Student: The target is acyl carrier protein from Bacteroides: MKEEKLLKLFGEIFTEVPTNEIVLDAEFKEWEQYSSLTMMILIDKISTEFDVKLKILPLVKAETIGDILELIKG

The starting nanobody, numbered sequentially, is: QVQLVETGGGLVQAGGSLRLSCVASGGTYRILAMGWFRQAPGKERDFVAGIVVATGYAYYQDSVKGRFTISRDNAKNTVYLQMNSLKPEDTAVYYCKALVLTLDEEGLIYNVWGRGTLVTVSS

Structure prediction before any mutation:
């Protein structure tokens, strides 16, 4: 499942966030661990795990994990 | 078109070392990150190490931490994987990967893969 896989990737990168807060409507850019570095690692893992091309502008505008999921779906 | 070419694979005894190189060439793009993956026979392709180009930040699969070091040549588009204290379970085809950003209006981010280089670790 793409959703389960994406949530797992977020948990691997944002290790200080409780598992029950890693949900589709989470506003991950508000998390303390969010940074340009963690975002780059996230993009790298998403591109690899889903074998997808992503447009940079929608990535910059994404606010929730669900927004990222919609970009992966196309 | 971006192309990645790996070199440095070969046969080595357990406890030995190898250094892999990967050169990116061709096209107009910005490389955001580079990394190494490996695939043993009958296994899925597995992450080994990555490096964020802008910062030089390296990150590793737990099983290789302390033994492998990823680095990048400042002159450019070359990444290395120094593999020390090699074990038979490190035997695999090692693939270089680059995360690239196109320099056009679309601003597309995608992965490019190399052809792979075989590493065999014998006991």
């Amino acid at each position: 499942m793409k959703e389960e896989k994406l949530l797992k990737l977020f948990g691997e990168i944002f290790t200080e966030v409780p598992t029950n807060e890693i949900v589709l409507d989470a506003e991950f850019k508000e998390w303390e661990q969010y940074s340009s570095l963690t975002m780059m690692i996230l993009i790298d893992k998403i591109s690899t795990e889903f074998d997808v091309k992503l447009k940079i502008l929608p990535l910059v505008k994404a606010e929730t994990i669900g927004d990222i999921l919609e970009l992966i779906k196309g | 078109q971006v192309q990645l070419v790996e070199t440095g694979g070969g046969l080595v005894q357990a406890g030995g070392s190898l250094r892999l190189s990967c050169v990116a060439s061709g096209g107009t793009y910005r490389i955001l990150a580079m990394g190494w993956f490996r695939q043993a026979p009958g296994k899925e392709r597995d992450f080994v190490a990555g490096i964020v180009v802008a910062t030089g930040y390296a990150y590793y699969q737990d099983s290789v931490k302390g033994r492998f070091t990823i680095s990048r040549d400042n002159a450019k588009n070359t990444v290395y994987l120094q593999m020390n204290s090699l074990k038979p379970e490190d035997t695999a085809v090692y693939y270089c990967k680059a995360l690239v950003l196109t320099l056009d209006e679309e601003g597309l981010i995608y992965n490019v893969w190399g052809r792979g280089t075989l590493v065999t670790v014998s006991s």

Tutor: Every structure and binding effect here is a computed prediction, not a measurement.

Student: Imagine a mutant differing only by K97Y. The binder's Lys97, in CDR3, forms a salt bridge with target Asp44 and a hydrogen bond to Thr48. How does affinity compare?

Tutor: Predicted affinity is far lower. Tyrosine lies against target Met40 instead, and the pose shifts. Losing the positive charge opposite Asp44 probably removes an anchor.

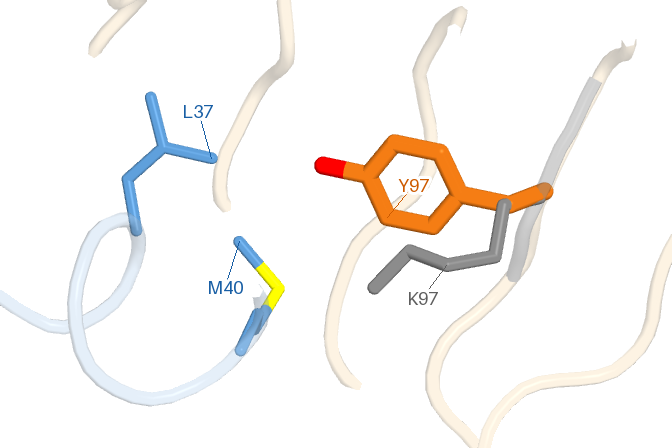
K97Y near target Leu37 and Met40, old binder overlaid on the new pose, with the old side chain gray, the new orange and the target blue. In every panel, a dashed line is a polar contact in that particular model; the discussion ignores those that don't recur across predictions.

Student: Do G107I and Y110W damage binding? In CDR3, Gly107 hydrogen-bonds backbone to backbone with target Ile56, and Tyr110 rests on target Lys53.

Tutor: They do; predicted binding suffers badly, and no reliable pose emerges. Branched isoleucine may strain a backbone shape that glycine allows, but either swap could be responsible.

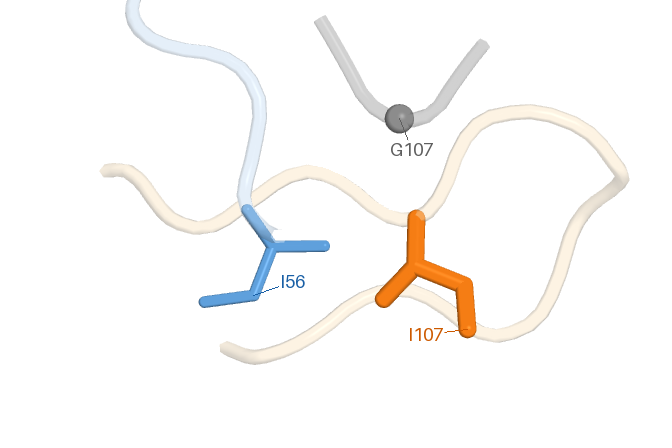
G107I beside target Ile56.

Student: What do A58T and Y110I do to the complex? Ala58, in CDR2, has no steady target contact, while Tyr110 meets target Lys53.

Tutor: They are predicted to weaken it greatly. The binder's placement is uncertain, so contacts cannot explain why.

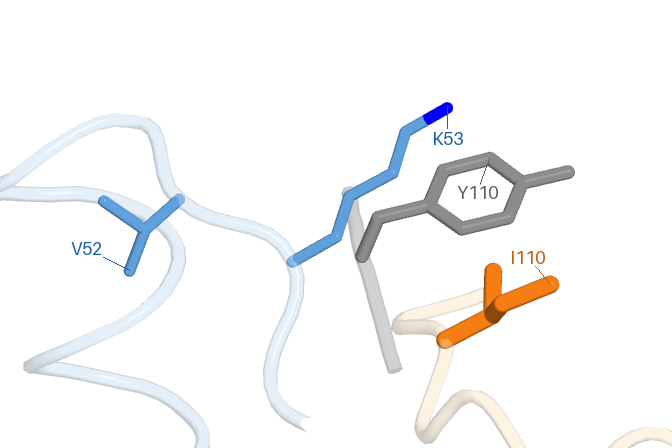
Y110I near target Val52 and Lys53.

Student: How do G107N and I109L change binding? Gly107 pairs with target Ile56. Ile109 touches target Ile43 and Ile56 and pairs with the backbone of Leu54.

Tutor: They erode predicted binding severely, leaving no dependable pose. Both alter the stretch that pairs with the target's backbone, which may demand a precise shape.

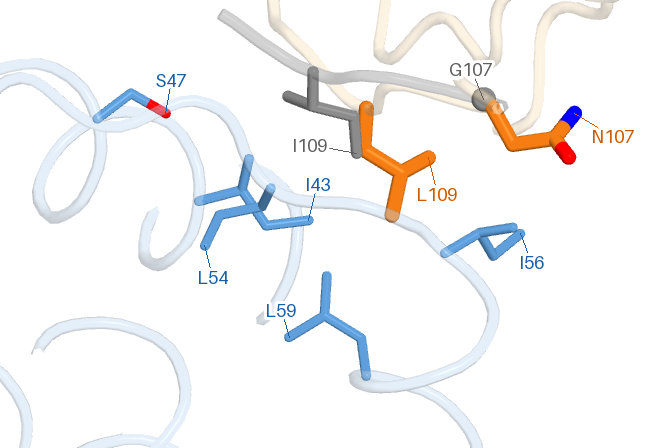
G107N and I109L near target Ile43, Leu54 and Ile56.

Student: How would binding shift with L101S and G107S? Both original CDR3 residues contact target Ile56, the leucine through its side chain.

Tutor: It is expected to weaken sharply. Ser101 has no steady contact, and Ser107 touches Ile56 without the backbone bond. Lys97 also loses its bond to target Thr48. Lost hydrophobic cover and lost pairing may both matter.

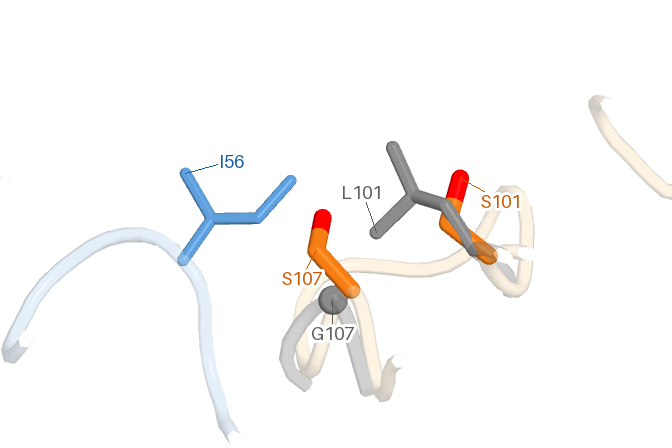
L101S and G107S around target Ile56.

Student: Picture V52S with L101G. The binder's Val52, in CDR2, sits against target Leu37 and Met40, and Leu101 against Ile56. How does affinity compare?

Tutor: Predicted affinity is much lower, with no trustworthy pose. Both swaps strip away nonpolar surface facing greasy target residues, a plausible cause.

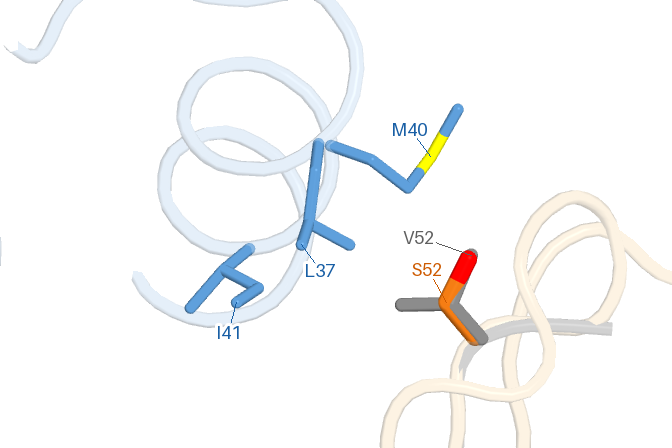
V52S overlaid on the earlier pose, near target Leu37, Met40 and Ile41.

Student: Is I109F damaging? Ile109 nestles against target Ile43 and Ile56, its backbone bonded to Leu54.

Tutor: It is; predicted binding drops steeply. Phenylalanine is hydrophobic too, and without a credible pose the cause stays unclear.

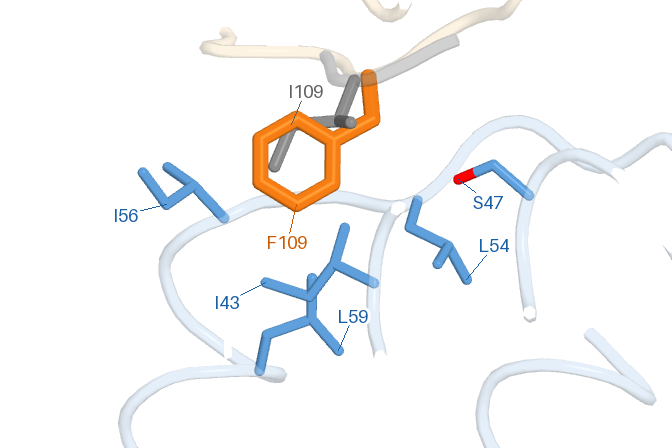
I109F overlaid on the earlier pose, near target Ile43, Leu54 and Ile56.

Student: What do Y59R and Y110Q do? Tyr59, in CDR2, leans on target Ile41 and hydrogen-bonds to Asp44; Tyr110 lies along Lys53.

Tutor: The modelled complex is much weaker, with no settled pose. Flexible polar chains may be poor substitutes for these two rings.

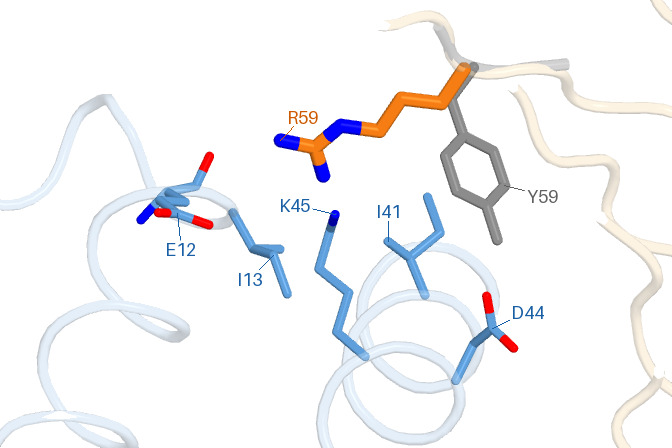
Y59R overlaid on the earlier pose, near target Ile41, Asp44 and Lys45.

Student: How do V52D and Y59D change binding? The binder's Val52 covers target Leu37 and Met40, and Tyr59 meets Ile41 and Asp44.

Tutor: Predicted binding erodes heavily, and the pose is again uncertain. Negative charges probably suit neither the hydrophobic patch nor nearby Asp44.

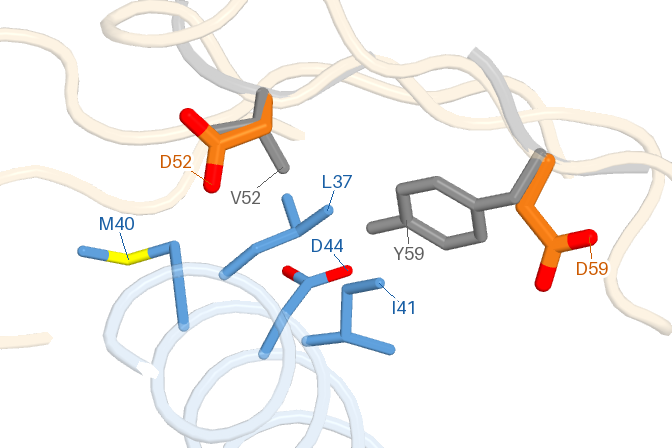
V52D and Y59D overlaid on the earlier pose, near target Leu37, Met40, Ile41 and Asp44.

Student: How would binding shift with Y57I and N111Q? Tyr57, in CDR2, touches target Leu37 and Ile41. Asn111, in CDR3, touches Ser47 and hydrogen-bonds to Thr48.

Tutor: It is expected to weaken. Ile57 keeps only Leu37. Gln111 bonds to target Asp44 and Thr48, but Tyr59 and Lys97 lose their respective hydrogen bonds to those residues. The new bonds may merely displace old ones.

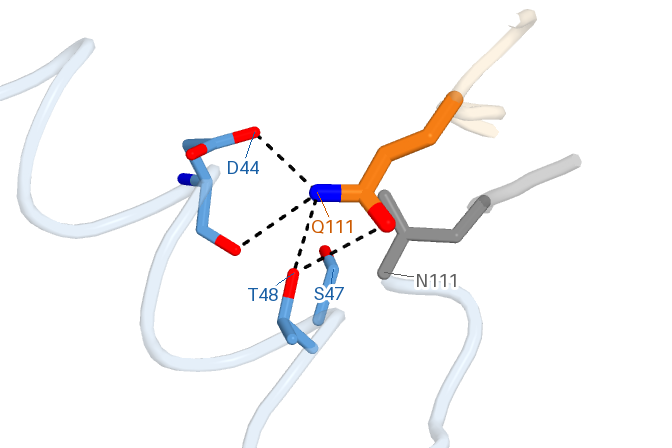
N111Q among target Asp44, Ser47 and Thr48.

Student: Imagine only T55F. Thr55, in CDR2, just grazes target Leu37. How does affinity compare?

Tutor: Predicted affinity is higher, and this mutant becomes the current lead. Phenylalanine settles against target Ser36 and Leu37, probably burying hydrophobic surface that threonine could hardly reach.

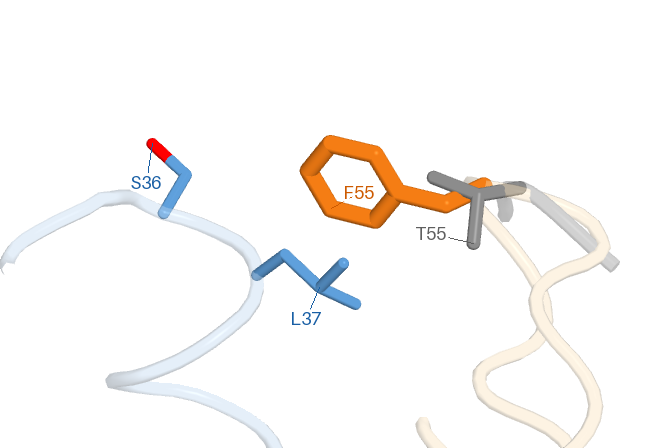
T55F beside target Ser36 and Leu37.

Student: Does V52W harm the current lead? The binder's Val52 contacts target Leu37 and Met40.

Tutor: It does; predicted binding suffers. Tryptophan additionally reaches target Ile41 and Asp44, but Tyr57 loses Ile41 and Tyr59 loses its Asp44 bond. The large ring seems to crowd its neighbors.

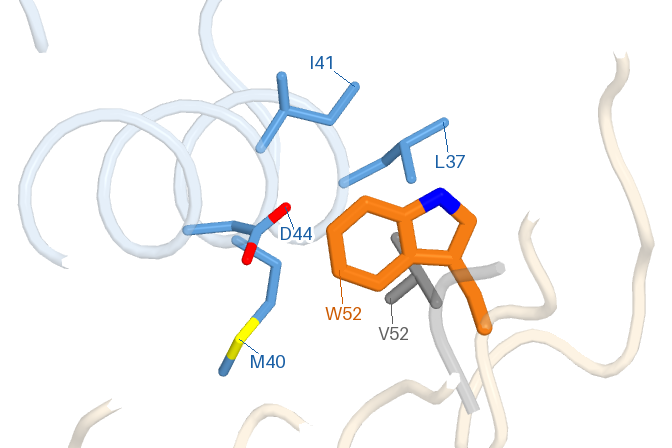
V52W against target Leu37, Met40, Ile41 and Asp44.

Student: What do A33N and L108T do to the complex? Ala33, in CDR1, scarcely reaches target Asp44, and Leu108, in CDR3, rests on target Lys55.

Tutor: They are predicted to strengthen it, and both join Phe55 in the current lead. Asn33 meets Asp44, Thr108 touches both Lys53 and Lys55, and Ile109 gains target Leu54, though Leu101 loses Ile56. Polar side chains plausibly suit these charged surroundings, but neither swap can be credited alone.

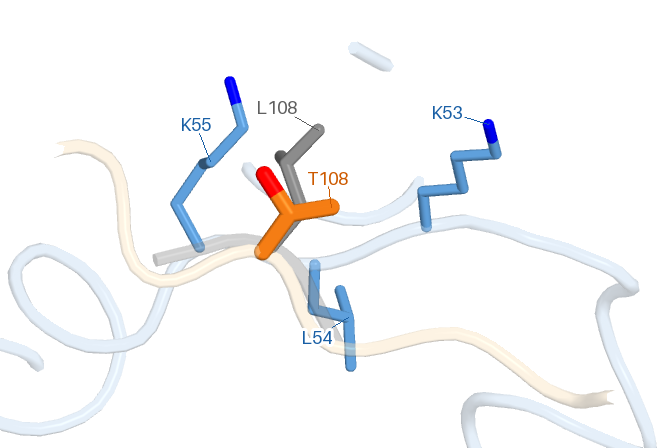
L108T beside target Lys53, Leu54 and Lys55.

Student: How do V52S and N111L change binding? The binder's Val52 now touches target Leu37, Met40 and Ile41, while Asn111 hydrogen-bonds to Ser47 and Thr48.

Tutor: They erode predicted binding greatly. Ser52 only brushes Leu37, and Leu111 touches Ser47 and Thr48 without bonding. Each looks mismatched: polar against a greasy patch, greasy against hydroxyls.

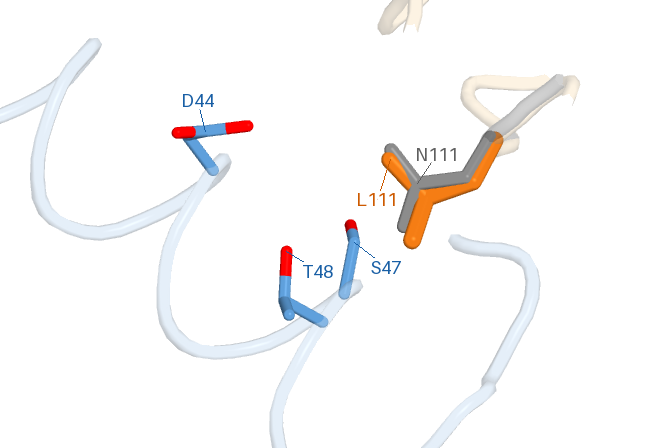
N111L near target Asp44, Ser47 and Thr48.

Student: How would binding shift with I109V? Ile109 contacts target Ile43, Leu54 and Ile56.

Tutor: It is expected to weaken. Valine retains the Leu54 contact and backbone bond but loses both isoleucines, so it probably underfills the site.

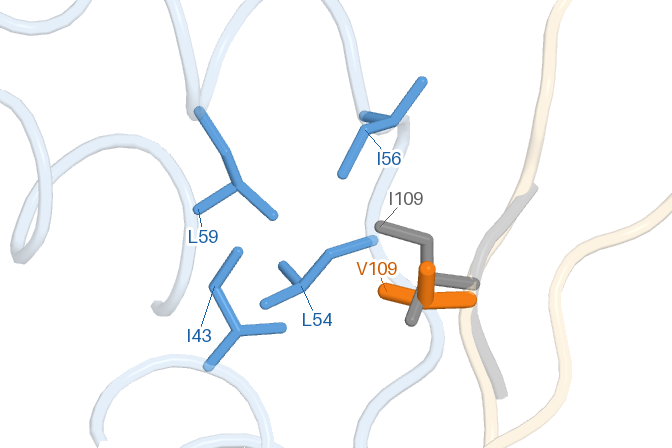
I109V among target Ile43, Leu54, Ile56 and Leu59.

Student: Picture L32V with Y59D. Leu32, in CDR1, touches target Met40; Tyr59 meets Ile41 and bonds to Asp44. How does affinity compare?

Tutor: Predicted affinity is far lower. Neither replacement holds a steady contact. Valine may be too short, and aspartate gives up the ring while risking repulsion from Asp44.

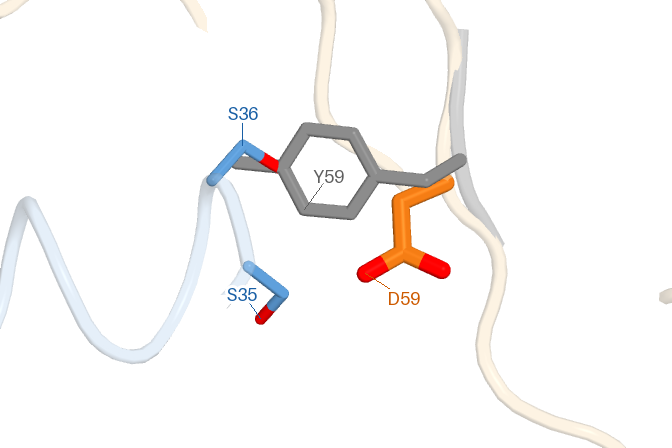
Y59D with target Ser35 and Ser36, old binder overlaid on the new pose.

Student: Does L32I damage binding, given that Leu32 sits on target Met40?

Tutor: It doesn't; predicted binding is about the same, and the current lead stays. Isoleucine keeps Met40, which the binder's Ala54 and Phe55 now also touch. Lost hydrogen bonds from Tyr59 to Asp44 and Asn111 to Ser47 may offset that gain.

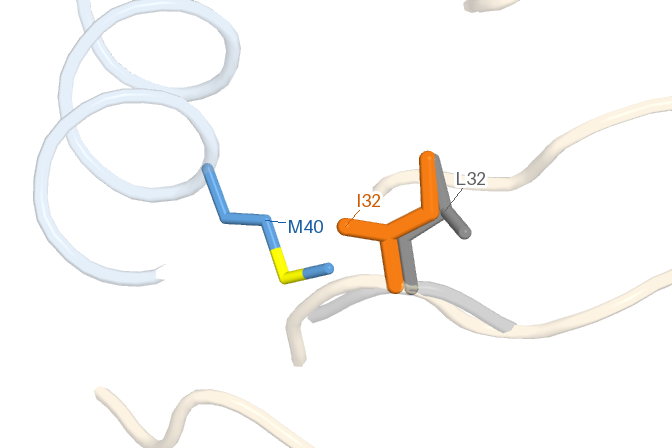
L32I against target Met40.

Student: What do I109L and Y110V do? Ile109 contacts target Ile43, Leu54 and Ile56, and Tyr110 contacts Lys53.

Tutor: They weaken the modelled complex. Leu109 keeps the same partners, but Val110 and Thr108 both lose Lys53. That points toward the missing tyrosine, without isolating it.

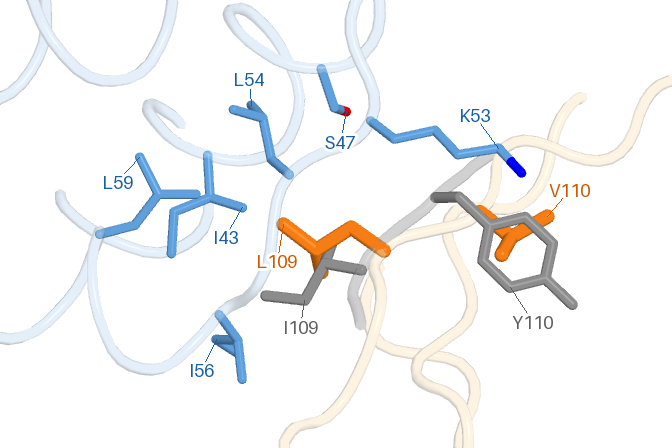
I109L and Y110V near target Ile43, Lys53, Leu54 and Ile56.

Student: How do L32I and I109Y change binding? Leu32 touches target Met40, and Ile109 meets Ile43, Leu54 and Ile56.

Tutor: They boost predicted binding, and both are kept. Ile32 holds Met40, while Tyr109 preserves its partners and backbone bond and extends to target Leu59. Since L32I alone changes little, tyrosine probably supplies the gain by filling the site more fully. The contacts don't explain why phenylalanine fares so poorly in the starting design; the hydroxyl or the intervening swaps might matter.

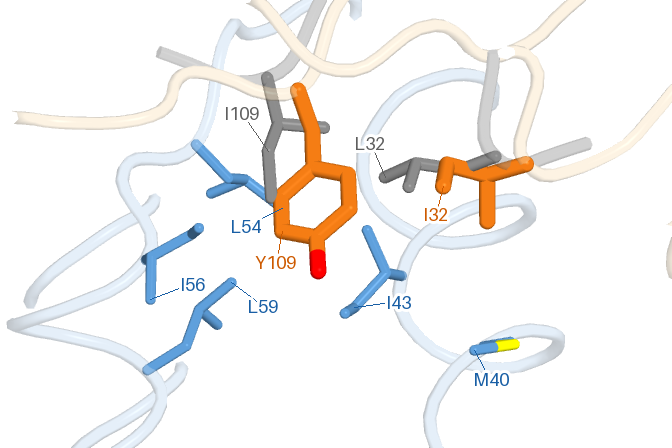
L32I and I109Y with target Met40, Ile43, Leu54, Ile56 and Leu59.

Student: Which design is best overall?

Tutor: The one carrying L32I, A33N, T55F, L108T and I109Y, predicted to bind far better than the start, with a confidently modelled interface: QVQLVETGGGLVQAGGSLRLSCVASGGTYRIINMGWFRQAPGKERDFVAGIVVAFGYAYYQDSVKGRFTISRDNAKNTVYLQMNSLKPEDTAVYYCKALVLTLDEEGTYYNVWGRGTLVTVSS

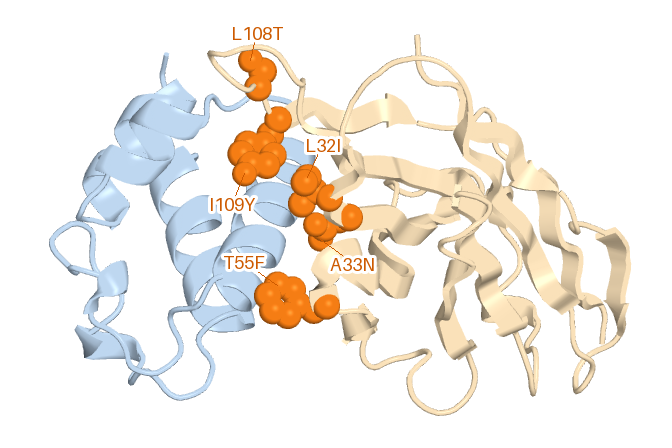
The final complex, target pale blue and binder pale orange, with changed side chains as orange spheres.

Student: What does this target want from a binder?

Tutor: The predictions favor hydrophobic cover over the target's helical Leu37, Met40 and Ile41: leucine or isoleucine at binder position 32, compact valine at 52, and aromatic rings at 55, 57 and 59. Around target Asp44, Ser47 and Thr48, they favor positive Lys97 and polar Asn111, and possibly Asn33.

In CDR3, they favor backbone pairing from Gly107 and residue 109 to target Ile56 and Leu54, with Leu101 covering Ile56 and Tyr109 reaching Leu59. Thr108 and Tyr110 accompany the target's Lys53 and Lys55.

They argue against removing the charge at 97, enlarging 52 to tryptophan or shrinking 109. Less certainly, since these swaps come in pairs, they disfavor replacing Gly107 or Tyr110 and putting polar or acidic residues at 52 and 59.